# Side-chain edits in an antibody against an N-acetyltransferase domain-containing protein

The target was an N-acetyltransferase domain-containing protein: MSLHLIKPHARFKESYNNYICELADEERYPLTMDFEHADFDHFLSKLSLYENGSALALGHVACITYWLVEGDEIIGVSNLRPHLNAQILYCGGHIGLGVRPSKRRQNYGSKLLELTIQEAWKLGLEELHIHCYKSNLASAKVIQANNGQLHSEITQDQVIQRYILNKPI

The starting antibody Fv had heavy (HC) and light (LC) chains, each numbered sequentially: VH: EVQLVQSGAEVKKPGSSVKVSCKASGGRFRNFAISWVRQAPGQGLEWMGAIFLISGNTNYAQKFQGRVTITADESTSTAYMELSSLRSEDTAVYYCARIRMQIRLLSYWGQGTLVTVSS VL: NFMLTQPHSVSESPGKTVTISCTRSSGDIGDNIFQWYQQRPGSAPTTVIYEVDDRPSGVPDRFSGSIDSSSNSASLTISGLKTEDEADYYCQSHEFILNTFIFGGGTKLTVL

All structures and outcomes described here were predicted, and none rested on a binding measurement.

## HC N31W

The first variant placed tryptophan at HC Asn31, a CDR-H1 residue that grazed target Glu26. The mutant was predicted to bind far less avidly than the starting design, which remained the template, meaning the best design so far. No reliable complex emerged, so crowding by the bulky indole was only a possible cause.

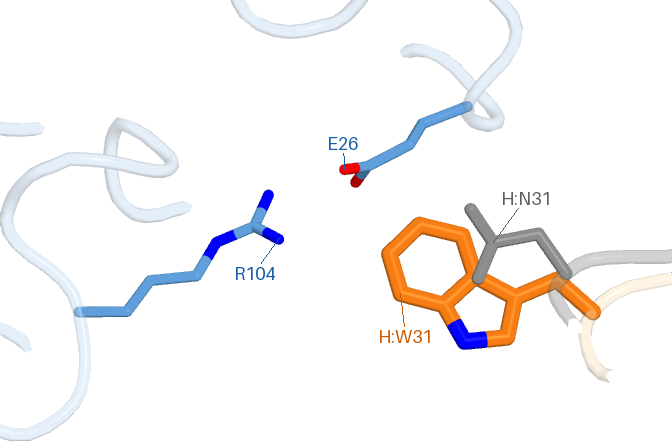
HC N31W near target Glu26 and Arg104, with the old side chain gray, the new one orange and target residues blue. The close-ups each come from a single predicted structure, whose polar contacts are dashed; the discussion ignores those that don't recur across predictions.

## HC F52Q

HC Phe52 in CDR-H2, which lay against target Asp157, became glutamine. This edit greatly loosened modelled binding and was discarded. The antibody could not be placed with confidence, possibly because a flexible amide could not replace the ring's flat packing surface.

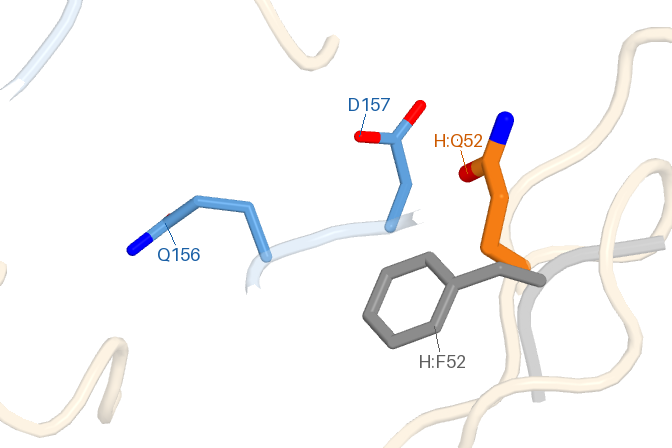
HC F52Q beside target Gln156 and Asp157.

## HC Q102R

Arginine replaced HC Gln102 in CDR-H3, which hydrogen-bonded through its backbone to target Glu27 and through its side chain to the backbone of target Arg28. The variant gained predicted affinity and became the template. Arginine kept the Glu27 bond and traded the other for packing against target Leu31 and Asp34 and a salt bridge to Asp34. Its length and positive charge apparently suited a site with neighboring nonpolar and acidic residues.

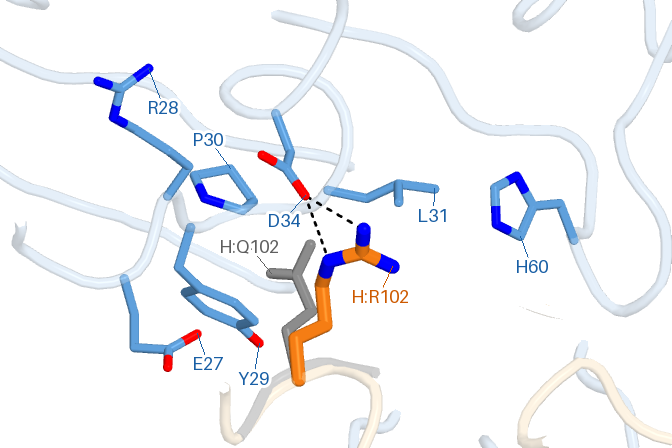
HC Q102R among target Glu27, Arg28, Leu31 and Asp34.

## HC N57I

HC Asn57 in CDR-H2, only loosely in touch with target Thr155, Asp157 and Gln158, was changed to isoleucine. The computed consequence for complex formation was a gain, and the edit was kept. Isoleucine settled against Thr155 and Gln158, suggesting that a branched hydrocarbon fitted their nonpolar portions better than the amide had.

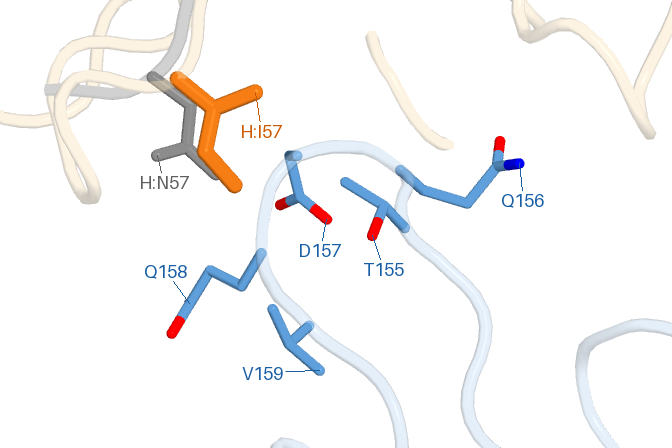
HC N57I alongside target Thr155 to Val159.

## HC R28H + M101G + R104T + LC E51S

In the template, HC Arg28 made a backbone hydrogen bond to target Asp25 and a salt bridge to Glu26, while HC Met101 bonded through its backbone to target Glu27 and rested on Asp157. HC Arg104 and LC Glu51 hydrogen-bonded to target Gln156 and His60, respectively. With all four replaced, modelled binding moved sharply downward, and the template stood.

Only faint contacts survived at these positions, and HC Arg102 shifted from target Leu31 and Asp34 to Glu27 and Tyr29. Glycine may have made CDR-H3 too flexible, although no edit was isolated.

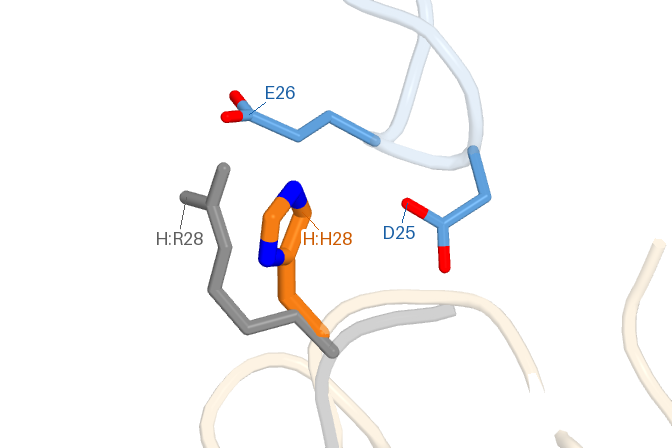
HC R28H near target Asp25 and Glu26.

## HC R102M

Methionine was tried at HC Arg102, the partner of target Glu27, Leu31 and Asp34. According to the model, this likely diminished binding, so arginine stayed. Methionine retained the backbone bond and lay against target Tyr29, Pro30 and Leu31, but did not engage Asp34. With glutamine also inferior, the charge pair seemed to matter more than packing alone.

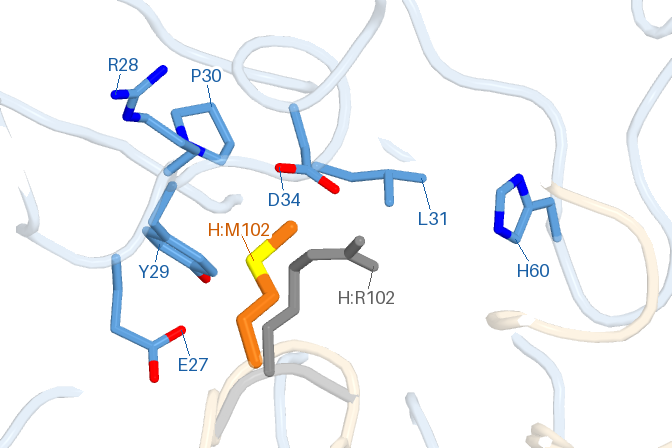
HC R102M with target Glu27, Tyr29, Pro30, Leu31 and Asp34.

## HC R28T + F52Y + R104K + LC I97R

This variant altered HC Arg28 (contacting target Asp25 and Glu26), HC Phe52 (on target Asp157), HC Arg104 (bonded to target Gln156) and LC Ile97 in CDR-L3 (on target Tyr90). It was expected to bind more avidly than the template, and all four edits were carried forward.

HC Thr28 kept the backbone bond to Asp25, HC Tyr52 still covered Asp157, and LC Arg97 formed a backbone hydrogen bond to Tyr90. HC Met101 added packing against target Glu27. However, the Glu26 salt bridge disappeared, HC Lys104 found no stable partner, and LC Phe96 lost its backbone bond to Gln156. These mixed changes did not clearly explain the gain.

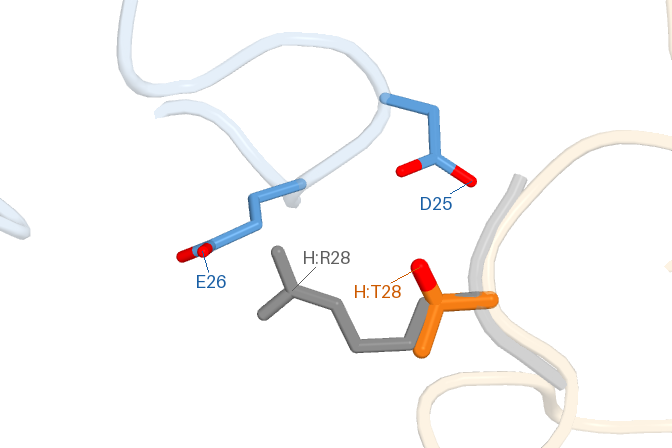
HC R28T beside target Asp25 and Glu26.

## HC I57N + M101R + R102Q + K104R

Arginine replaced HC Met101, which touched target Glu27 and Asp157. Reversions simultaneously removed HC Ile57 (on target Thr155 and Gln158), HC Arg102 (paired with target Asp34) and the unengaged HC Lys104. Engineered into the template, the set greatly loosened predicted binding and was dropped.

HC Arg101 formed salt bridges to Glu27 and Asp157, and the bonds to target Gln156 returned, but HC Asn57 made only glancing contact and HC Gln102 lacked the Asp34 bridge. Undoing two earlier gains probably contributed, leaving the effect of M101R itself unknown.

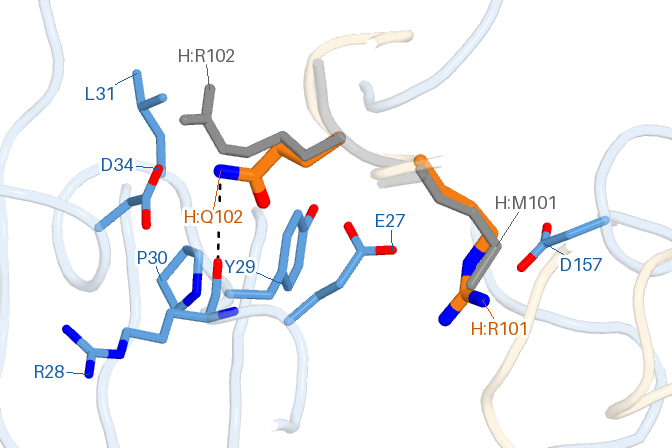
HC R102Q + M101R with target Glu27, Arg28, Asp34 and Asp157.

## HC R100S + LC G30A + D31A + R97N

Before these edits, HC Arg100 formed a salt bridge with target Asp34, and the LC Arg97 backbone bonded to target Tyr90. LC Gly30 and Asp31 in CDR-L1 brushed target Leu58 and Gly59, with Asp31 also near target Gln87. The variant suffered a large loss of predicted affinity and was rejected. It yielded no trustworthy pose, so removal of the charge facing Asp34 was a plausible but unproven cause.

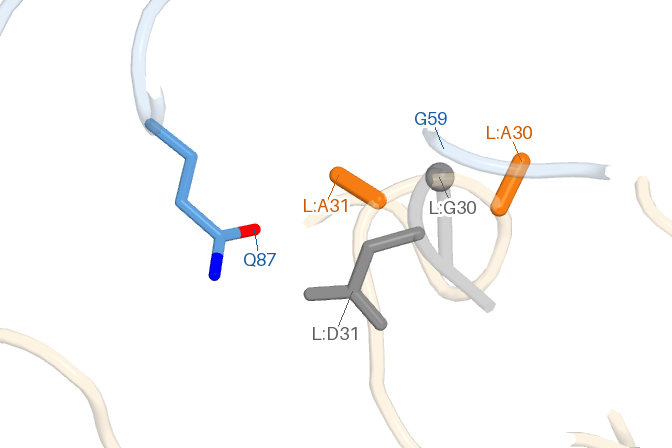
LC D31A + G30A near target Gly59 and Gln87.

## HC Y52L

Leucine replaced HC Tyr52, whose ring rested on target Asp157. The computed consequence was a large loss in binding, and tyrosine was retained. Leucine still reached Asp157, but HC Ile54 lost its packing against target Gln158, as did HC Met101 against Asp157. A new hydrogen bond from HC Asn31 to target Asp25 did not compensate. Together with F52Q, this suggested that an aromatic ring here supported the surrounding contacts.

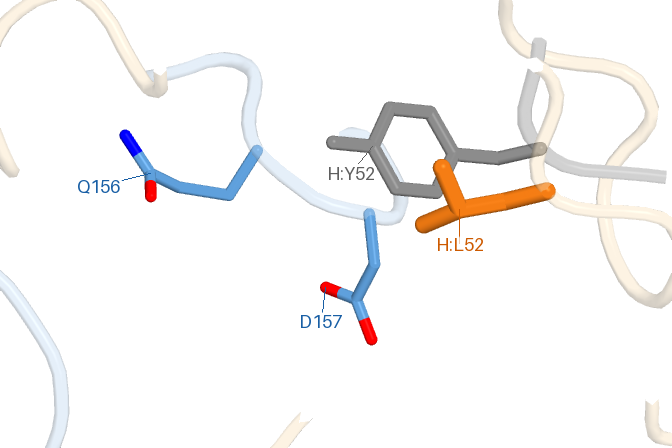
HC Y52L beside target Gln156 and Asp157.

## HC G27N + T28K + N31L + LC N32Y

HC Gly27 and Asn31 skimmed target Asp25 and Glu26, respectively, the HC Thr28 backbone bonded to Asp25, and LC Asn32 hydrogen-bonded to target His60. After their replacement, modelled binding moved downward, leaving the template unchanged.

None of the edited HC residues held a steady contact, and HC Arg98 lost its salt bridge to Asp25. LC Tyr32 merely grazed target Gln87, although LC Glu51 took over His60 and LC Val52 met target Leu58. Disengagement from Asp25 may have outweighed these additions.

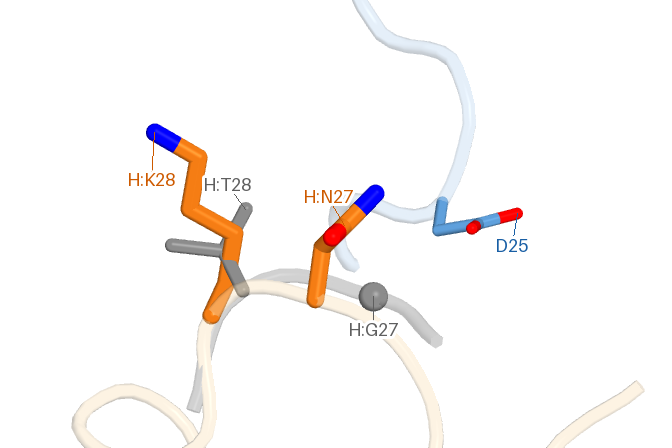
HC T28K + G27N near target Asp25.

## HC T28R + Y52F + I57R + LC N32S

HC Thr28 and Tyr52, facing target Asp25 and Asp157, reverted to their starting identities, alongside edits to HC Ile57 (on target Thr155 and Gln158) and LC Asn32 (bonded to target His60). The model indicated that this likely diminished binding, and the variant was set aside.

The HC positions kept their partners, whereas LC Ser32 had none. LC Glu51, Val52 and Phe96 picked up contacts with target His60, Leu58 and Gln156, respectively. The contacts thus offered no clear explanation.

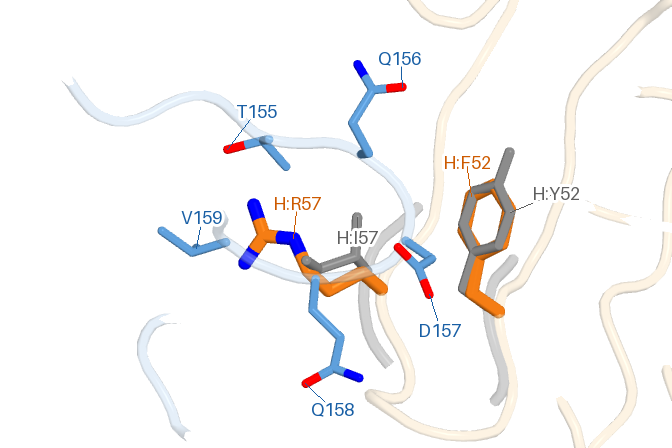
HC I57R + Y52F along target Thr155 to Val159.

## HC T28K

Lysine was next introduced alone at HC Thr28, whose backbone bonded to target Asp25. The mutant was predicted to bind about as well as the template, which kept threonine. The bond persisted, consistent with a main-chain interaction that threonine, lysine and arginine could all supply.

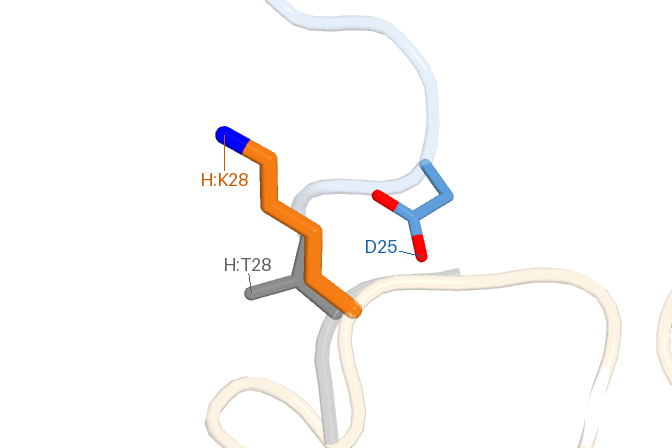
HC T28K beside target Asp25.

## LC I33L

LC Ile33 in CDR-L1, in marginal contact with target Gln87, became leucine. The edit roughly preserved modelled binding and was not adopted. Leucine brushed target Leu58 instead, and neither isomer appeared to contribute much directly.

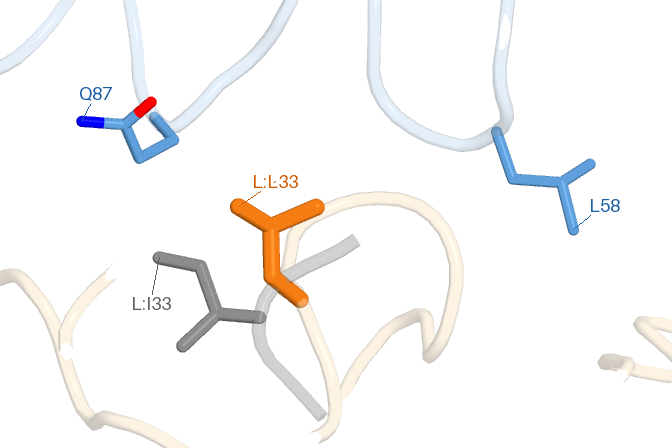
LC I33L with target Leu58 and Gln87.

## HC F32Y + S55I + LC N32D + F96L

HC Phe32 lightly touched target Asp25, while HC Ser55 hydrogen-bonded to the target Asp157 backbone and lay against Gln158. LC Asn32 bonded to target His60, and LC Phe96 covered target Ala86, Gln87 and Tyr90. Editing all four brought a large loss of predicted affinity, so the template was retained. No dependable complex was obtained. Losing the serine hydroxyl or the LC Phe96 ring might have mattered, as might adding negative charge near a largely acidic site.

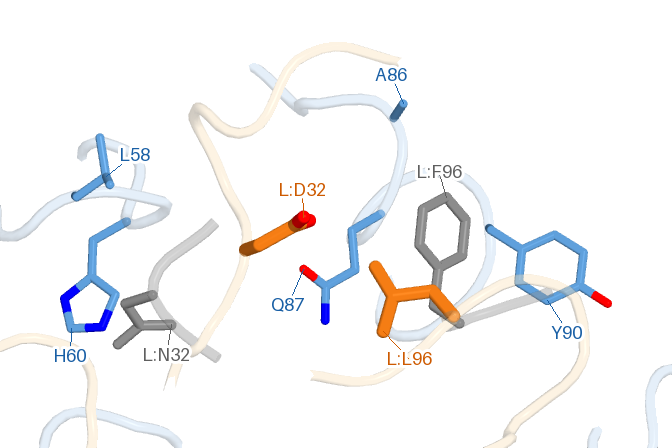
LC F96L + N32D, superposed on the template's pose, with target Leu58, His60, Ala86, Gln87 and Tyr90.

## HC R98K + R100W + LC I33P + F96M

HC Arg98 and Arg100 formed salt bridges with target Asp25 and Asp34, respectively. They were edited together with LC Ile33, near target Gln87, and LC Phe96, on target Ala86, Gln87 and Tyr90. The computed effect on complex formation was a loss, and the edits were discarded.

Both bridges vanished: HC Lys98 made no lasting contact despite its charge, and HC Trp100 leaned on target Glu27. LC Pro33 stayed peripheral, while LC Met96 lost Ala86 but gained a backbone bond to target Gln156. Among other shifts, HC Arg102 lost its packing against Asp34 and LC Arg97 its bond to Tyr90. The missing bridges were a likely cause, though not an isolated one.

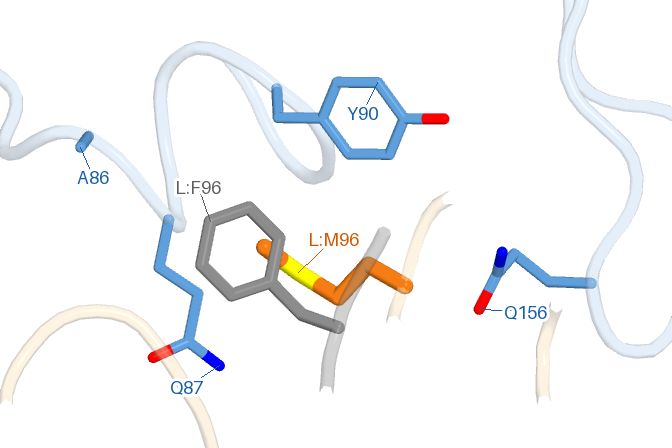
LC F96M with target Ala86, Gln87, Tyr90 and Gln156.

## HC R28T + F52Y + N57I + Q102R + R104K + LC I97R

The best design overall carried these six edits and was predicted to bind far better than the start, with a confidently modelled interface: VH: EVQLVQSGAEVKKPGSSVKVSCKASGGTFRNFAISWVRQAPGQGLEWMGAIYLISGITNYAQKFQGRVTITADESTSTAYMELSSLRSEDTAVYYCARIRMRIKLLSYWGQGTLVTVSS VL: NFMLTQPHSVSESPGKTVTISCTRSSGDIGDNIFQWYQQRPGSAPTTVIYEVDDRPSGVPDRFSGSIDSSSNSASLTISGLKTEDEADYYCQSHEFRLNTFIFGGGTKLTVL

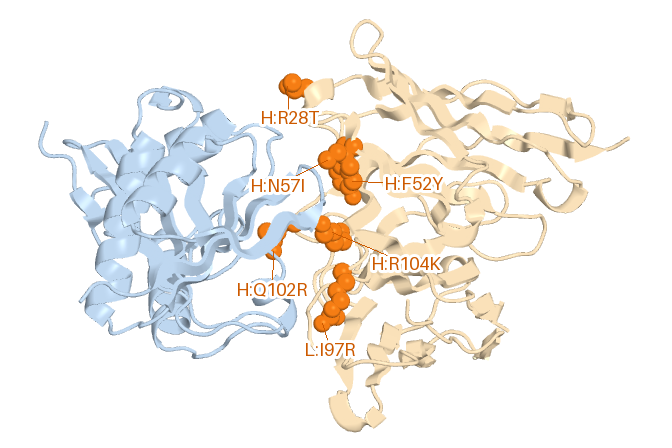
The final complex, with the target pale blue, the antibody pale orange and side chains differing from the start as orange spheres.

The predictions favored a positively charged CDR-H3 facing the target's acidic residues, with HC Arg98 at target Asp25, HC Arg100 and Arg102 at target Asp34, and the backbones of HC Met101 and Arg102 holding target Glu27. Only at HC position 102 was the preference for arginine isolated. Against the target's Thr155 to Gln158 segment, they favored an aromatic ring at HC position 52 and isoleucine at 57, accompanied by HC Ile54 and Ser55. LC Phe96 on the target helix bearing Tyr90 and LC Asn32 at target His60 extended the interface, although both were edited only in combination.

Lysine at HC position 28 and leucine at LC position 33 were tolerated. The predictions disfavored tryptophan at HC position 31, nonaromatic residues at HC 52, neutral residues at HC 102, and combinations that removed the CDR-H3 salt bridges to target Asp25 or Asp34.